The target was the PhnO protein from Runella.

Target sequence: MPSIFLRRATPPDVTLIYSFLCELEEETFDFEQFNTIYNRNLLNPDCHYFLAFDHDRCVGYASVHAQWLLHHCGKVGEIQEMFVIPDYRSKGIGQLLIQQLFEVAQHENFEILEVTANKKRLDTHRFYERQGLERTHFKFVKKMK

Starting binder sequence: REVRITLKLKGFTQEEKNEFLAALQTKDEDEAYDEMVSKTGKDPEQVESFFAGLLLLIEAFAS

In silico complex, binder last:
């Protein structure tokens, strides 16, 4: 198990995050605009960005943006991105990042933590199959675009 | 097609949330669920909903 260090992102981290998000989205973003948006969001106390490191190597990234939503009567954290580099997947780094987001949620008093995921990227989980017809309830929200 | 995964955090302490996450690392998923229901004494449907959402969240980032 690698020894993983987590910290908040800072302005110099923009190049790391840019590379991750271009890879994740399979797109080459305009860097000047990306950098402008990133630095604006870093000043926003409702935007939270974290990096995971194995020594000097950045191996993961997670972000959450918070909003006060009337229909939840509370603060909702929306996970914007979570990315772990391929060589480090299935090594518990995603779980460390999720734990960090739970800490943010407690400190900032989130009622709900949400993420939107492509259904094709989710496999049927064995737990759901064993529980699904008689015990399992899921709340899925379809996002209108 | 997009699906939104929602984790309702109300009704769980930080310790409980971290315990759910840790149990998924060390136990069969059904054993982890049963242990968390027994240990917390909470409504089984509330625990199941949180646990299912957590599993989906973990899987979304493992893919």
């Amino acid at each position: 198990m690698p020894s993983i260090f987590l910290r908040r992102a800072t302005p110099p981290d923009v190049t790391l995050i840019y590379s991750f998000l271009c890879e994740l989205e399979e797109e080459t973003f305009d860097f000047e605009q990306f950098n402008t948006i990133y630095n604006r969001n870093l000043l926003n106390p409702d935007c939270h960005y974290f990096l995971a490191f194995d020594h000097d190597r950045c191996v993961g990234y997670a972000s959450v943006h918070a909003q006060w939503l009337l229909h939840h009567c509370g603060k909702v954290g929306e996970i914007q991105e979570m990315f772990v580099i391929p060589d480090y997947r299935s090594k518990g780094i995603g779980q460390l990042l999720i734990q960090q987001l739970f800490e943010v949620a407690q400190h900032e008093n989130f009622e709900i933590l949400e993420v939107t995921a492509n259904k094709k990227r989710l496999d049927t989980h064995r737990f759901y199959e064993r529980q699904g017809l008689e015990r399992t309830h899921f709340k899925f929200v379809k996002k209108m675009k | 097609r997009e699906v939104r995964i929602t984790l309702k955090l109300k009704g769980f302490t930080q310790e409980e949330k971290n315990e759910f996450l840790a149990a998924l690392q060390t136990k069969d998923e059904d054993e982890a669920y049963d242990e968390m229901v027994s240990k917390t004494g909470k409504d089984p449907e509330q625990v199941e909903s949180f646990f299912a959402g957590l599993l989906l969240l973990i899987e979304a980032f493992a893919s």

Every structure here was computed rather than measured, so read each effect on binding as a prediction.

Trial 1 made the binder mutations Q14V, A52H and L57K. Q14, in helix 1, lay against target F102 and Q106; in helix 3, A52 met target Y128 and F138, and L57 met target I79 and I98. The variant was predicted to grip less firmly than the incumbent, the best design so far. It had no reliable pose, though burying a lysine among hydrophobic side chains was a plausible cost.

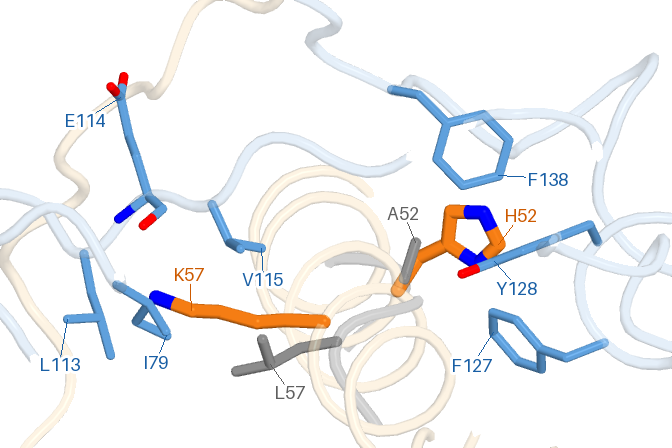
L57K and A52H overlaid on the earlier pose near target I79, Y128 and F138, with old side chains gray, new ones orange and target residues blue. Only one of the repeated predictions is pictured each time, with dashes for its possible hydrogen bonds; the discussion ignores those that don't recur across predictions.

Trial 2 combined E2H and L9Y. E2, on the binder's strand, touched target T116, while loop residue L9 nestled among target F102, F110, E111 and I112. The computed verdict on binding was unfavorable. No dependable pose emerged; tyrosine may have been too bulky for the leucine's niche.

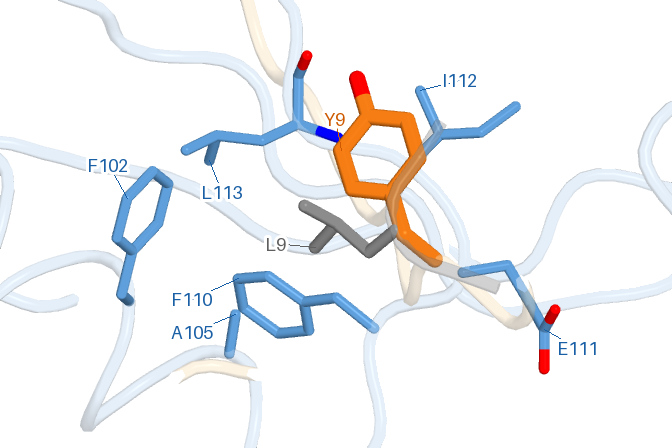
L9Y overlaid on the earlier pose near target F102, F110 and I112.

Trial 3 placed E59K and F61H in helix 3. E59 had hydrogen-bonded to the backbone of target D123, and F61 had rested on target M82. With these mutations, the binder was expected to bind worse. Its placement was uncertain, but a polar histidine probably suited methionine less than phenylalanine did.

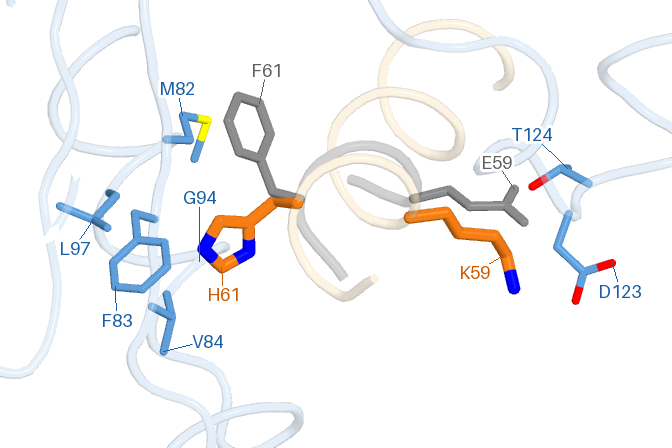
F61H and E59K with target M82 and D123.

Trial 4 introduced L7F, D30E and A62R. Strand residue L7 contacted target F102 and L113, D30 in helix 2 formed a salt bridge with target R130, and A62 in the tail grazed target R89. The modelled grip was weaker than the incumbent's. With no trustworthy pose, crowding by the larger side chains was only a guess.

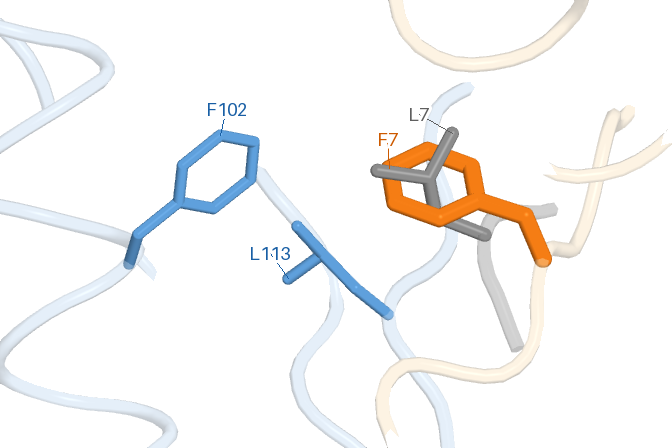
L7F with target F102 and L113.

Trial 5 paired K8R with E48Q. On the strand, K8 sat close to the like-charged target K139; in helix 3, E48 touched target R135. The predicted effect on binding was favorable, and both mutations entered the incumbent. R8 now leaned on target I112, while Q48 had no lasting contact. Arginine kept the positive charge, so any relief of repulsion presumably came from repositioning it.

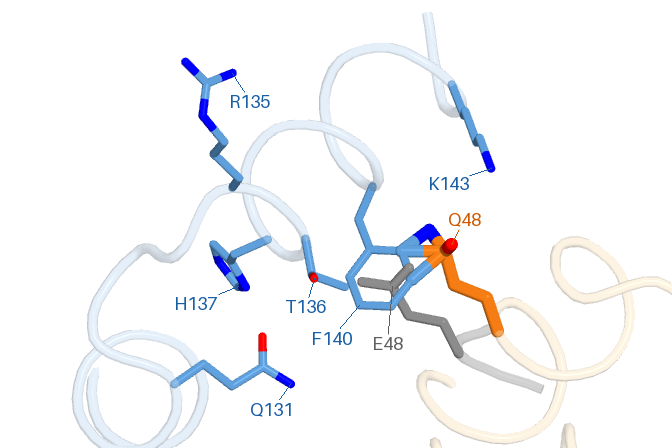
E48Q with target Q131 and R135.

Trial 6 tried E2I and E59R. E2 touched target T116, and E59 lay against target L122 and D123, hydrogen-bonding to the latter's backbone despite their like charges. So changed, the binder was predicted to bind worse. I2 kept T116, but R59 retained only its packing against D123. Reversing the charge apparently did not repay the lost contacts, although I2 could have shared the blame.

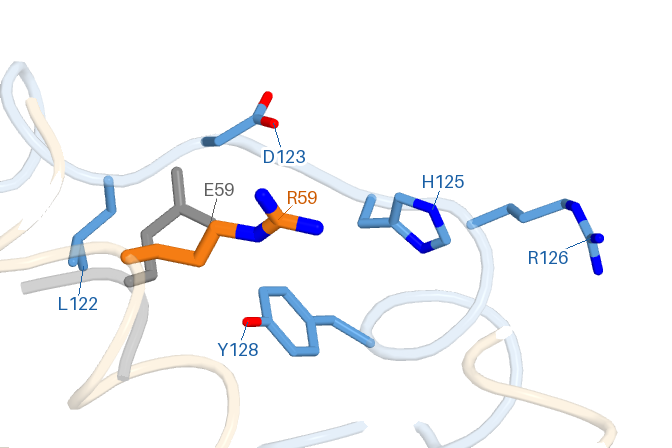
E59R with target L122, D123 and R126.

Trial 7 put E2D and R4M on the strand, where E2 met target T116 and R4 formed a salt bridge with target E114. This yielded a looser predicted grip. D2 still touched T116; M4 touched E114 and gained a backbone hydrogen bond to target H137. Losing the charge pair was the likeliest cost.

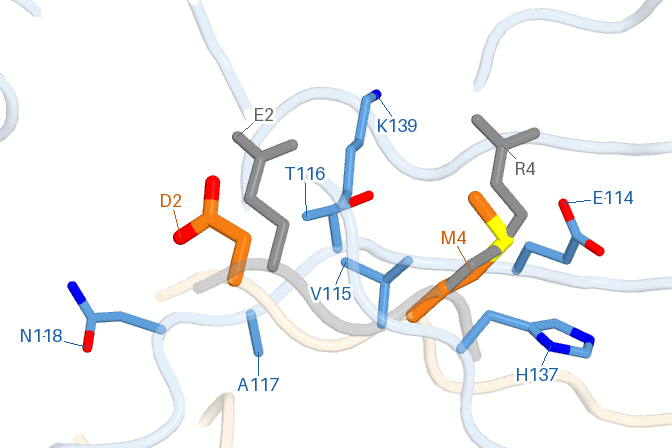
R4M and E2D with target E114, T116 and H137.

Trial 8 combined Q14M, K17E and E59H. In helix 1, Q14 contacted target F102, E103 and Q106, and K17 contacted F102; E59 adjoined target L122 and D123. The computed call on binding was unfavorable. M14 and E17 kept their partners, whereas H59 only brushed target R121 and Y128. The lost contacts at 59, or an acid beside the F102 ring, may have hurt.

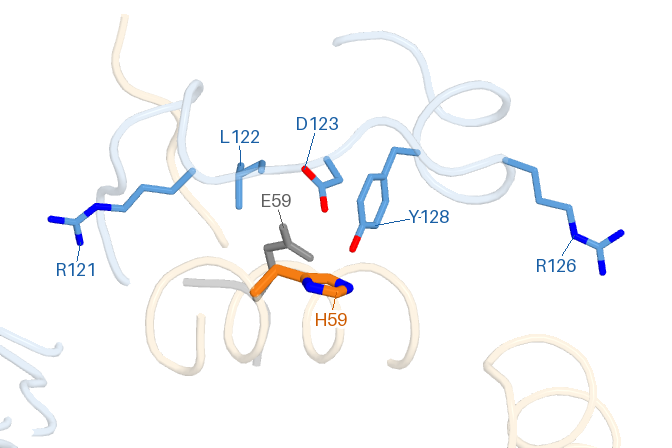
E59H with target R121, D123 and Y128.

Trial 9 made R4Y, L7R and L24G. R4 paired with target E114, L7 lay on target F102 and shared a backbone hydrogen bond with target L113, and L24 in helix 1 had no regular target partner. With all three, predicted binding was far worse. The binder could not be placed reliably. A lost salt bridge, a charge on a hydrophobic patch and a helix-loosening glycine were all possible causes.

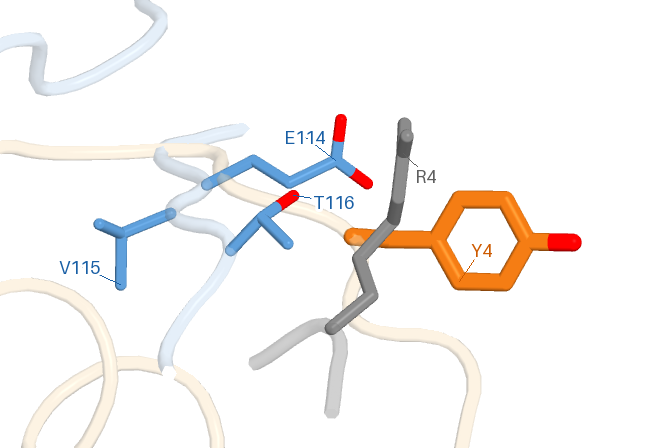
R4Y overlaid on the earlier pose near target E114, V115 and T116.

Trial 10 introduced L7H, E45K and E59N. L7 rested on target F102, E59 met target L122 and D123, and E45 in helix 3 made no consistent contact. The modelled grip was far weaker than the incumbent's. No clear pose resulted, but making position 7 polar had again accompanied a large loss, suggesting that it needed a hydrophobic side chain.

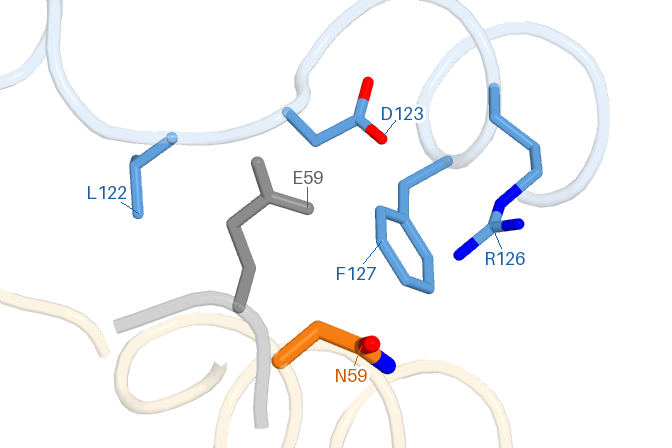
E59N with target L122 and D123.

Trial 11 brought K17M, E59A and S63N. K17 touched target F102, E59 sat beside target D123, and the backbone of terminal S63 hydrogen-bonded to target R89. The binding prediction was favorable, and all three were carried forward. M17 stayed on F102, A59 skimmed target L122, and N63 lightly touched target R89 and S90. Methionine plausibly suited the aromatic ring, while alanine removed an acid near D123 without substituting another sizeable polar group. Neither effect was isolated.

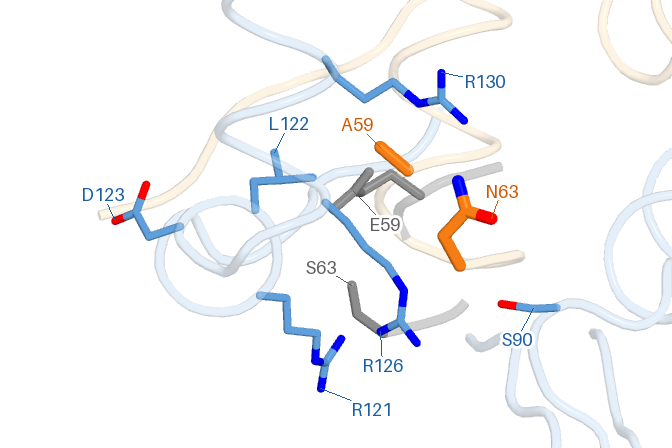
E59A and S63N with target S90, L122 and D123.

Trial 12 tried V3E and A60E. Strand residue V3 shared a backbone hydrogen bond with target A117 and touched target L122; A60 in helix 3 grazed both. Carrying these mutations, the binder was expected to bind far worse. E3 gained a salt bridge to target R121, and E60 reached target A117 and K119, but binder R1 lost its backbone hydrogen bond to K119. Two acids in a partly hydrophobic spot may have cost more than the salt bridge returned.

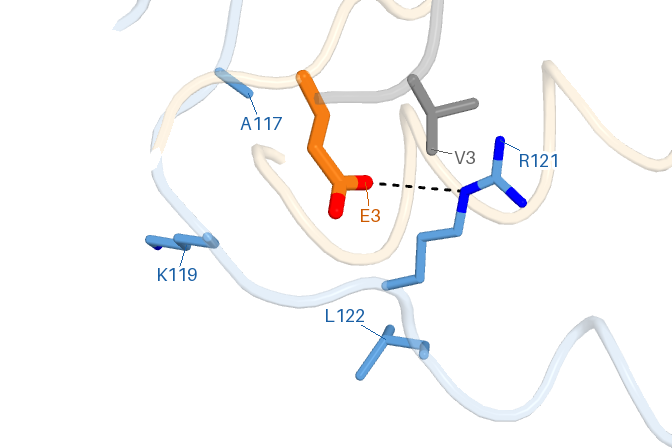
V3E with target A117, K119, R121 and L122.

Trial 13 combined Q14A, I58L and A62G. Q14 contacted target E103 and Q106, I58 in helix 3 brushed target Q95 and I98, and A62 skimmed target S90, G94 and Q95. The variant had a firmer predicted grip and became the incumbent. In a shifted pose, the backbones of A14 and G62 hydrogen-bonded to target Q106 and Q95 respectively, while L58 remained marginal. Binder N18 gained a hydrogen bond to target E103, and binder F61 reached target A117 and R121. The smaller residues may have allowed closer seating.

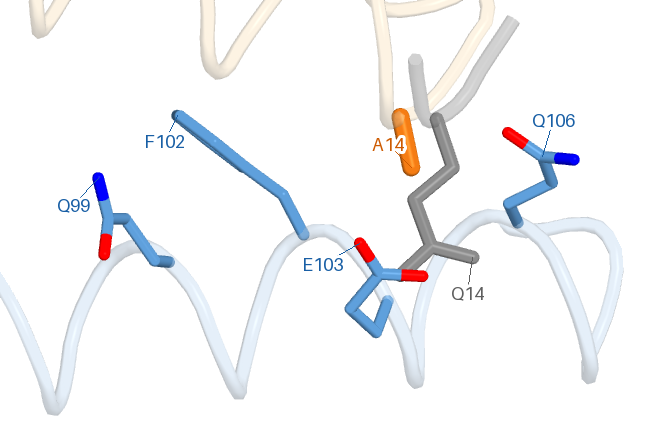
Q14A with target F102, E103 and Q106.

Trial 14 made L9K, T13Q and L21F. L9 lay along target F110 to L113, loop residue T13 grazed target Q106, and L21 in helix 1 contacted target Q95, I98, Q99 and F102. The computed effect on binding was strongly unfavorable. No credible pose was available to explain it, though charge at 9 or bulk at 21 could have spoiled the packing.

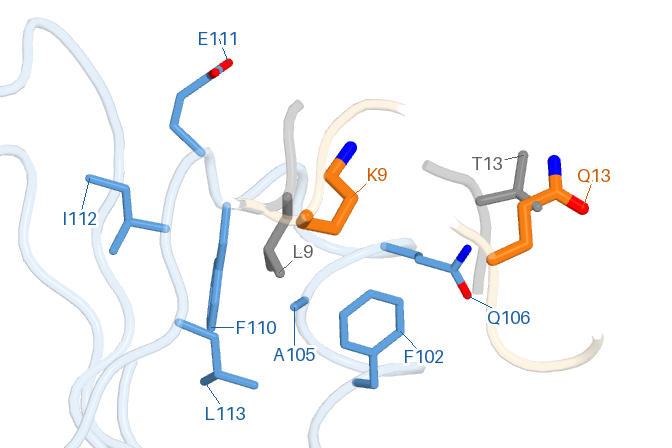
L9K and T13Q with target Q106, F110 and I112.

Trial 15 paired F50W with G62L. F50, in helix 3, just reached target F102, and G62 hydrogen-bonded to the backbone of target Q95. With this pair, modelled binding was far worse. W50 settled on F102 and L62 on target G94, but the pose moved, losing the Q95 bond and those from binder R4 to target T116 and binder A60 to target R121. The added bulk probably unseated the binder.

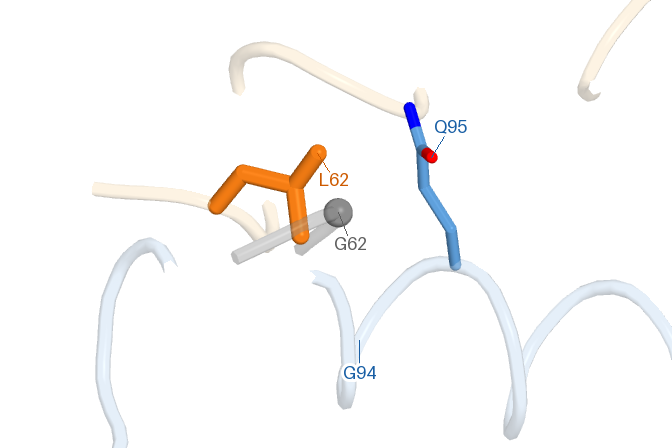
G62L near target G94 and Q95, with the old binder overlaid on the new pose.

Trial 16 placed L21I and Q25N in helix 1. L21 touched target Q95, I98, Q99 and F102, and Q25 hydrogen-bonded to Q95. The resulting binder was predicted to grip more firmly, and both mutations were kept. I21 retained only Q95 and F102, and N25 scarcely reached Q95, so the contacts did not explain the gain.

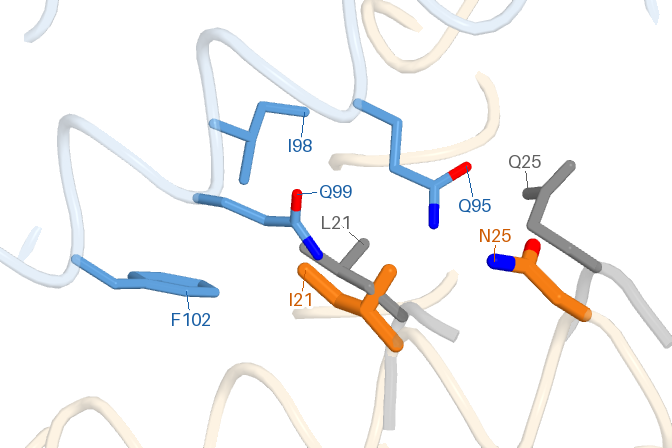
L21I and Q25N with target Q95, I98, Q99 and F102.

Trial 17 tried L7K and K10R. L7 lay on target F102, and loop residue K10 brushed target E111. The verdict on predicted binding was strongly unfavorable. The pose was unresolved, but because K10R was conservative, a charge replacing the leucine seemed the likelier cause.

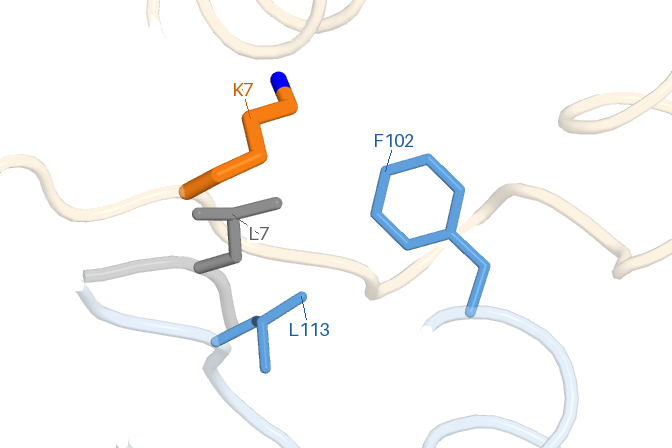
L7K with target F102 and L113.

The best design was the incumbent from trial 16, predicted to bind far better than the start and modelled with a confident interface. It carried K8R, Q14A, K17M, L21I, Q25N, E48Q, I58L, E59A, A62G and S63N.

Final binder sequence: REVRITLRLKGFTAEEMNEFIAALNTKDEDEAYDEMVSKTGKDPEQVQSFFAGLLLLLAAFGN

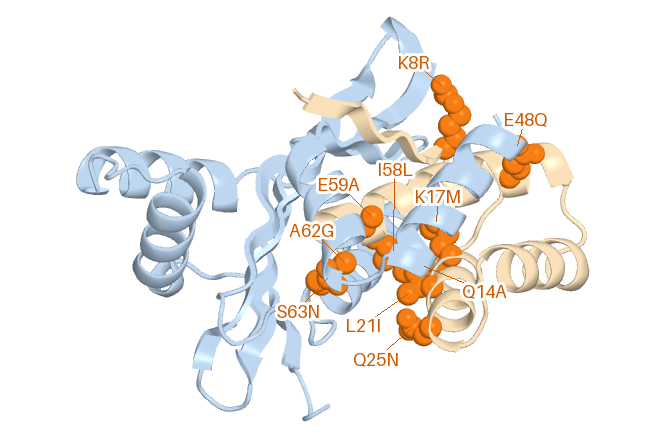
The final complex, with the target pale blue, the binder pale orange and side chains that differ from the start as orange spheres.

The predictions favored a binder whose residues 1, 3, 5, 7 and 9 paired backbone to backbone with target K119, A117, V115, L113 and E111. Along that stretch they favored aliphatic side chains at 3, 7 and 9, and arginine at 4 facing target E78 and E114. Target F102 was covered by the binder's hydrophobic L7, M17, I21 and L54, while binder L57 met target I98 and binder F61 reached target M82, V115, A117 and R121. Small residues were preferred at binder positions 14, 59 and 62.

The predictions disfavored charged or aromatic replacements at binder positions 7 and 9, acids at 3 and 60, polar groups at 57 and 61, and added bulk at 50 and 62. Every trial changed several residues at once, so each of these preferences remained an inference.